The target was the DUF3303 domain-containing protein from Alphaproteobacteria.

Target sequence: MRMMMRFSIPVERGNEAFEDGTLGQVIQTVITETKAEAAYFMLEGGERTGYIFFDLEDVALLPKWNEIMFAALDAAIDVVPALTFDDLKRGLSS

Starting binder sequence: SREEALARLRTALAIVEDGELPDNAPRNAVEAVFVVPLDEDEQVNVEVPLLGGVPLRELDPDSPEGKESAAVREEIKALIARLEQ

All structures and binding outcomes here were predicted by computer, and none was measured.

## Design 1: V33I+L50K

The binder's V33 shared a backbone hydrogen bond with target A39 and rested against target F41, while binder L50 grazed target Y40. Predicted binding worsened sharply. No reliable complex emerged, so the damage could not be traced to either edit.

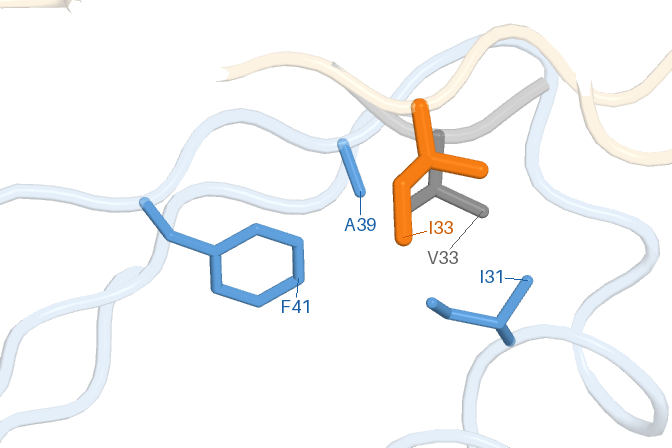
V33I near target I31, A39 and F41, with the old side chain gray, the new one orange and target residues blue. Each close-up shows one of several predicted models, with close polar atoms joined by dashes; a bond that most other predictions lack is treated as absent in the text.

## Design 2: A29I+Q43S

Binder A29 sat in a loop against target Y40, and binder Q43 hydrogen-bonded to the backbone of target T32. This variant was predicted to bind far less tightly than the best design so far. Its placement was uncertain. Isoleucine may have crowded Y40, though Q43S could also have contributed.

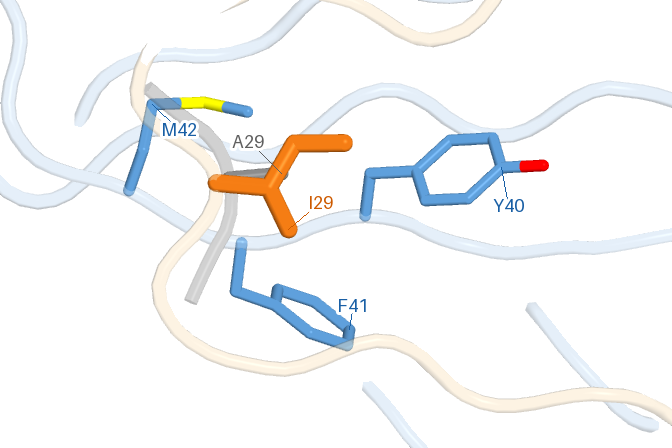
A29I near target Y40, F41 and M42.

## Design 3: A29E

This edit changed only the alanine against target Y40. The prediction was much worse binding, with no dependable bound structure. Glutamate was probably too large or too polar for a spot that a methyl group had filled.

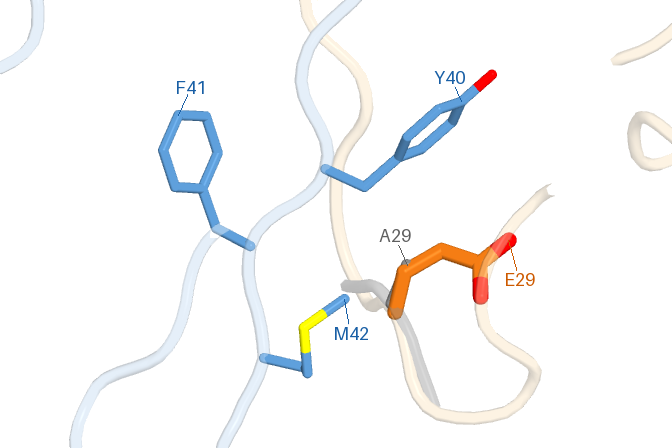
A29E near target Y40, F41 and M42.

## Design 4: R8F

R8, in the binder's first helix, hydrogen-bonded to the backbone of target A36 and lay against target E37. The edit hurt predicted binding. F8 still touched E37 but could not make the hydrogen bond. Binder V35 lost target I31 and K35, and Q43 lost its bond to T32, although binder N45 gained one to target Q28. A positive side chain may simply have suited acidic E37 better.

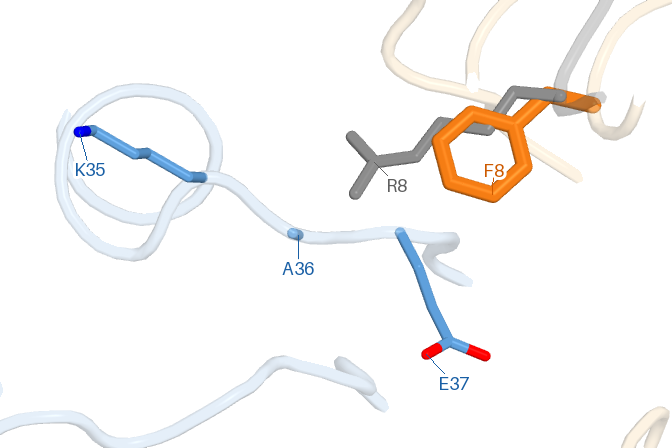
R8F near target K35, A36 and E37.

## Design 5: E31Q+Q43L

Binder E31 paired through its backbone with target F41, and Q43 bonded to the backbone of target T32. Predicted binding held steady, and neither edit was kept. Q31 preserved the pairing, which needs no particular side chain. L43 only brushed T32, suggesting that the hydrogen bond there was dispensable.

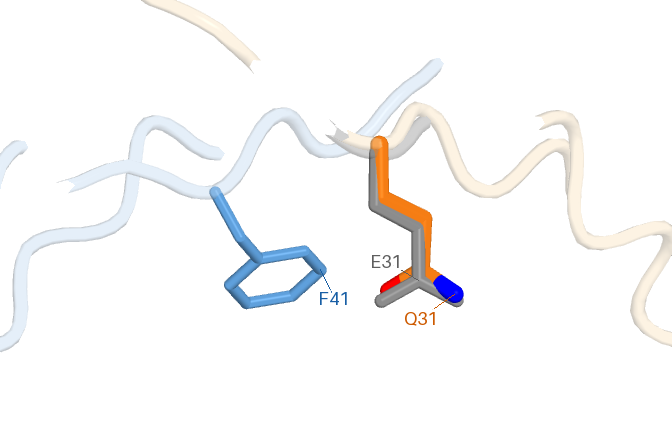
E31Q near target F41.

## Design 6: V33I

The valine that contacted target A39 and F41 was now changed alone. The variant was predicted to bind about as tightly as the best design so far and was set aside. I33 kept both contacts, and N45 bonded to target Q28. This tolerance pointed to L50K, alone or in combination, as the problem in design 1.

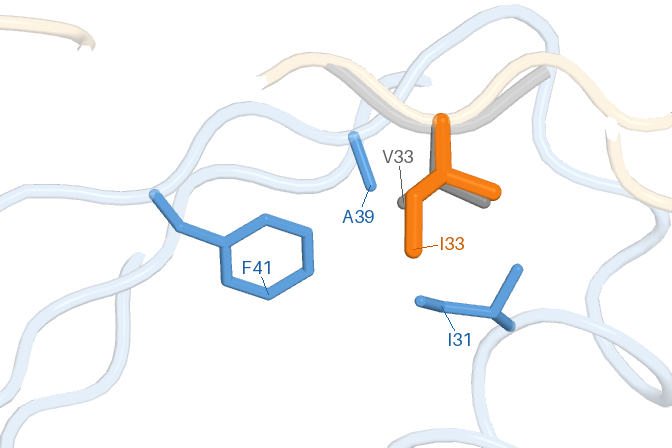
V33I near target I31, A39 and F41.

## Design 7: N24D+E31R

Binder loop residue N24 rested on target F53, and E31 paired with the backbone of target F41. The variant bound better in the prediction, and both edits were carried forward. D24 stayed on F53 and formed a salt bridge with target R2, despite the like charge of target E37 nearby. R31 kept the backbone pairing. N45 bonded to Q28, while R8 lost its bond to A36 and V35 lost I31 and K35. The salt bridge was a plausible source of the gain, but neither edit was tested alone.

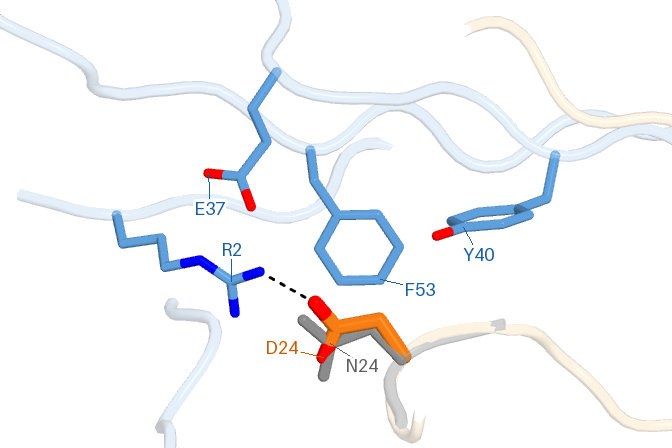
N24D near target R2, E37, Y40 and F53.

## Design 8: V33S+V35W

V33 contacted target A39 and F41, while V35 lay against target A36 and paired with the backbone of E37. The edits looked neutral for predicted binding and were not kept. S33 retained its backbone bond but lost F41. W35 spread over target T32, K35 and A36, shifting its backbone bond to A36. R8 bonded to A36 again, and N45 to T32. These gains may have offset the lost packing.

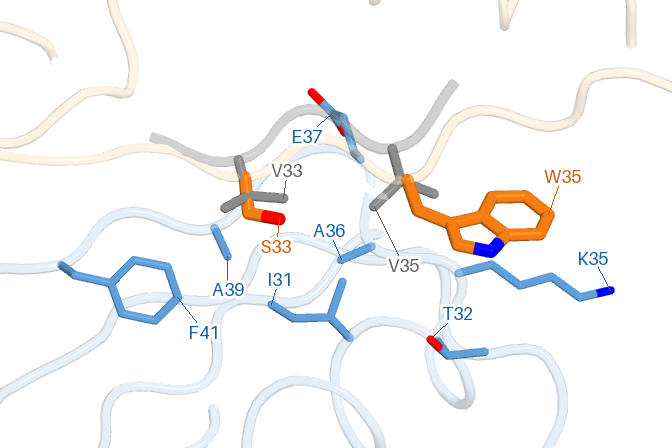
V33S+V35W near target I31, T32, K35, A36, E37, A39 and F41.

## Design 9: P26I+V30M

Binder P26 nestled among target Y40, M42 and Y51, and V30 paired with the backbone of target F41. Predicted binding fell steeply. I26 added contact with F53, M30 with M42, and binder F34 with Y40, but D24 lost both F53 and its salt bridge to R2. Replacing the rigid proline may have reshaped the loop, although V30M could have shared the blame.

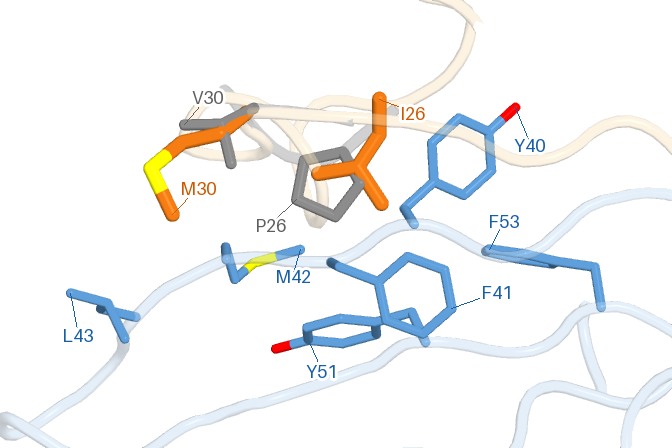
P26I+V30M near target Y40, F41, M42, L43, Y51 and F53.

## Design 10: D24R+F34L

D24 bridged to target R2 and touched F53, and binder F34 lay against target A38. The variant was expected to bind less tightly than the best design so far. R24 stayed on F53 but swapped partners, bridging to E37 and facing the like charge of R2. L34 only skimmed E37, A38 and Y40. V35 gained packing against E37, and binder N28 lost its bond to target L43. R2 may have been the better charge partner, but the second edit clouded the comparison.

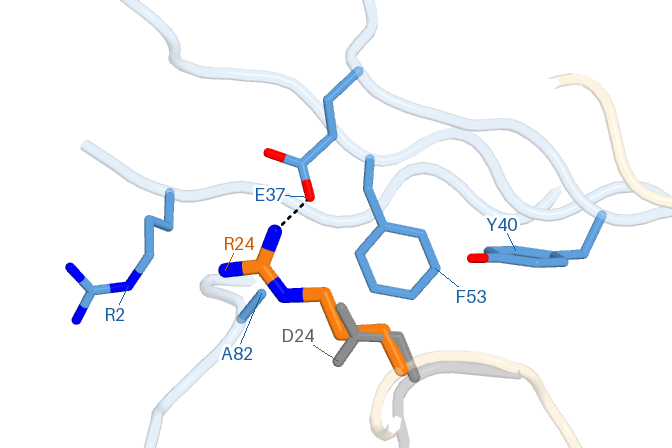
D24R near target R2, E37, Y40, F53 and A82.

## Design 11: N28A+V33F

N28 touched target M42 and hydrogen-bonded to E44 and the backbone of L43, while V33 contacted A39 and F41. The prediction was worse binding. A28 kept only M42. F33 held its contacts and reached target I31, as did V35, and R8 bonded to the backbones of K35 and A36. Either the shortened side chain at 28 or the bulky ring at 33 could have outweighed those additions.

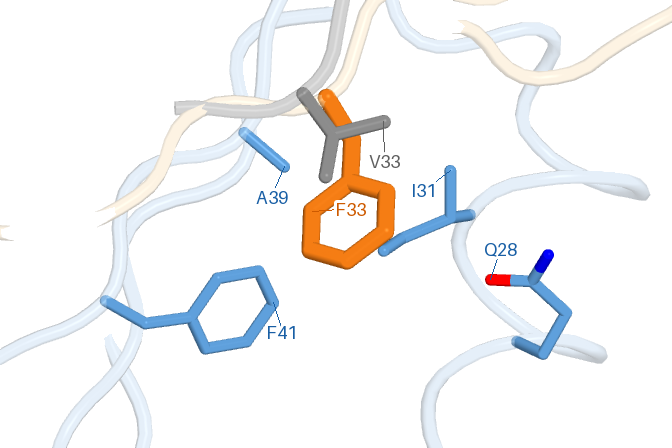
V33F near target Q28, I31, A39 and F41.

## Design 12: A29M

The alanine against target Y40 became a flexible, nonpolar methionine. This badly hurt predicted binding and left no trustworthy complex. With glutamate, methionine and, in a paired edit, isoleucine all faring poorly, size seemed the likeliest limit at position 29.

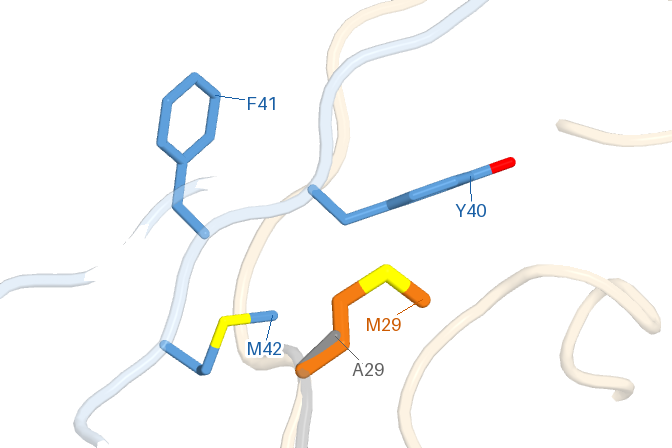
A29M near target Y40, F41 and M42.

## Design 13: Q43R

In the best design so far, Q43 on the binder's second strand only grazed target T32. Predicted binding improved, and the edit was kept. R43 lightly touched target K35, and binder P22 settled against Y40. These modest changes did not clearly explain the gain.

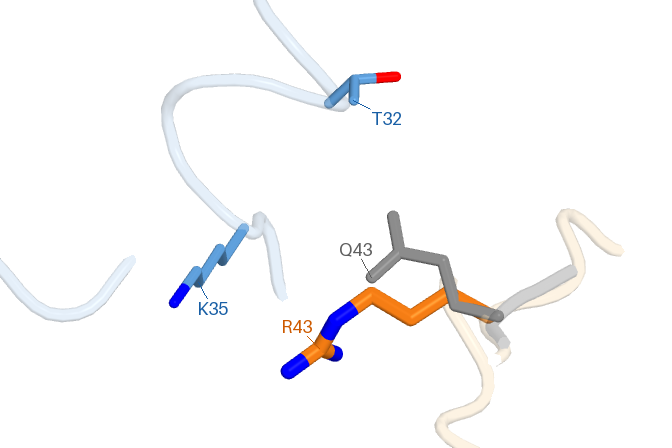
Q43R near target T32 and K35.

## Design 14: N28A+A32F

N28 contacted target M42, L43 and E44, and binder A32 lay against target Y40. The variant was predicted to bind far less tightly than the best design so far. It could not be placed reliably. N28A had allowed a complex in design 11, so crowding of Y40 by F32 was the stronger suspect.

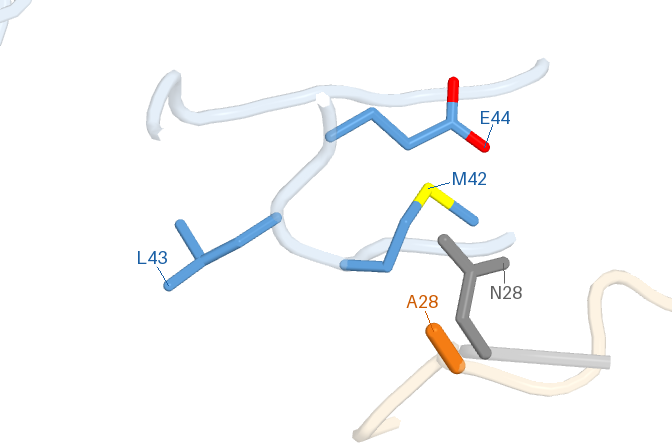
N28A laid onto the earlier design's pose, near target M42, L43 and E44.

## Design 15: P22K+A32F

Binder P22 and A32 both rested against target Y40. Binding was again much worse in the prediction, with no credible bound arrangement. The recurrence suggested that position 32 lacked room for a ring, though A32F was never tried alone and P22K may have added harm.

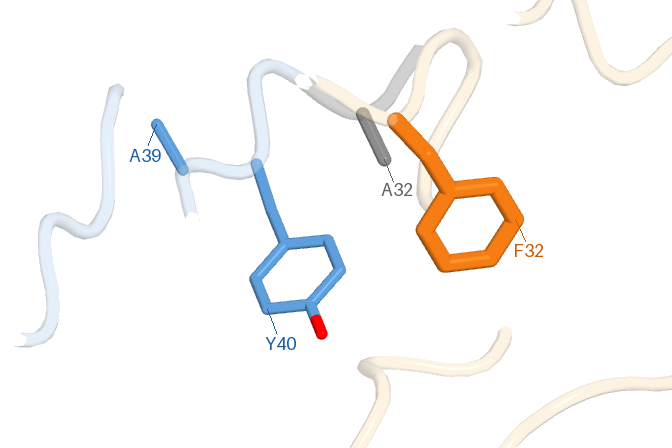
A32F near target A39 and Y40.

## Design 16: N28D+F34I

N28 touched target M42 and bonded to L43 and E44, while F34 lay against A38. The pair helped predicted binding, and both edits were carried forward. D28 lost the hydrogen bonds and sat against M42 and E44, despite sharing the latter's charge. I34 only brushed E37, A38 and Y40. R43 settled onto K35, and P22 left Y40. The contacts did not explain the gain, though isoleucine's preference for strands may have helped.

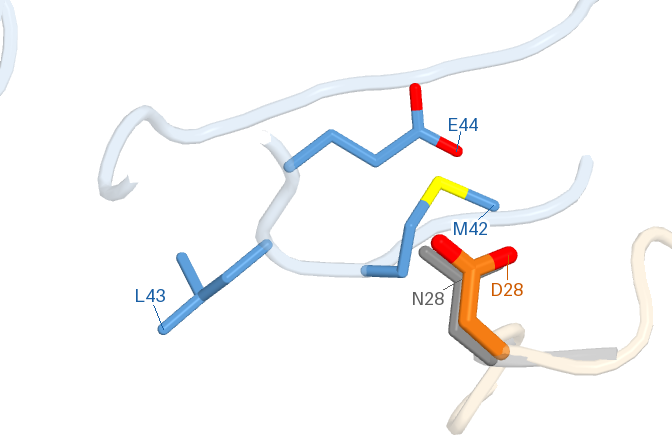
N28D near target M42, L43 and E44.

## Design 17: I34A+L50D

I34 lightly touched target E37, A38 and Y40, and L50 skimmed Y40. Predicted binding dropped sharply, and no reliable complex emerged. As in design 1, L50 had been given a charge, hinting that it supported the binder's fold or a nonpolar patch by Y40. Alanine could also have weakened the strand at 34.

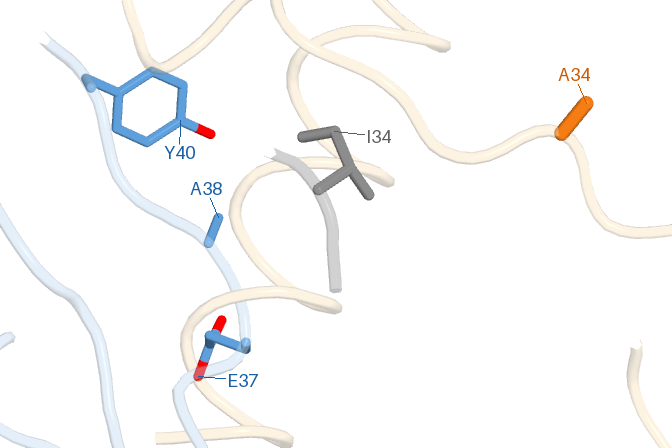
I34A laid onto the earlier design's pose, near target E37, A38 and Y40.

## The best design overall

Design 16, carrying N24D+N28D+E31R+F34I+Q43R, was predicted to bind far better than the start, with a confidently modelled interface.

Final binder sequence: SREEALARLRTALAIVEDGELPDDAPRDAVRAVIVVPLDEDERVNVEVPLLGGVPLRELDPDSPEGKESAAVREEIKALIARLEQ

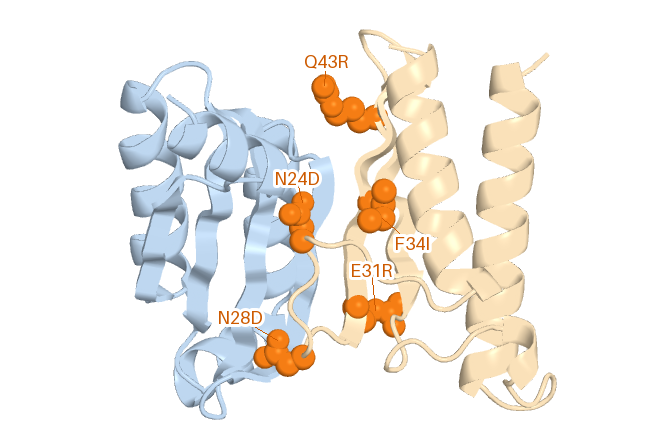
The whole final complex, with the target pale blue, the binder pale orange and side chains that differ from the start as orange spheres.

## What this target wants

The predictions favored a binder strand paired with the target's strand, through backbone bonds from V30 and R31 to target F41, V33 to A39, and V35 to E37. Some variation was tolerated at binder positions 31, 33 and 35. Around target Y40, they favored small side chains, with binder A25, A29 and A32 against the ring and P26 also reaching target M42 and Y51.

At the edges, they favored binder D24 near target R2 and F53, R43 by target K35, and R8 rather than phenylalanine by target E37, while binder N45 bonded to target Q28. R31 was favored only together with D24, and D28 and I34 only as a pair.

The clearest thing to avoid was a larger side chain at binder position 29. Paired edits also argued against a ring at 32, a charge at 50, alanine at 28, arginine at 24 and replacing P26. Extra contacts alone did not ensure better predicted binding.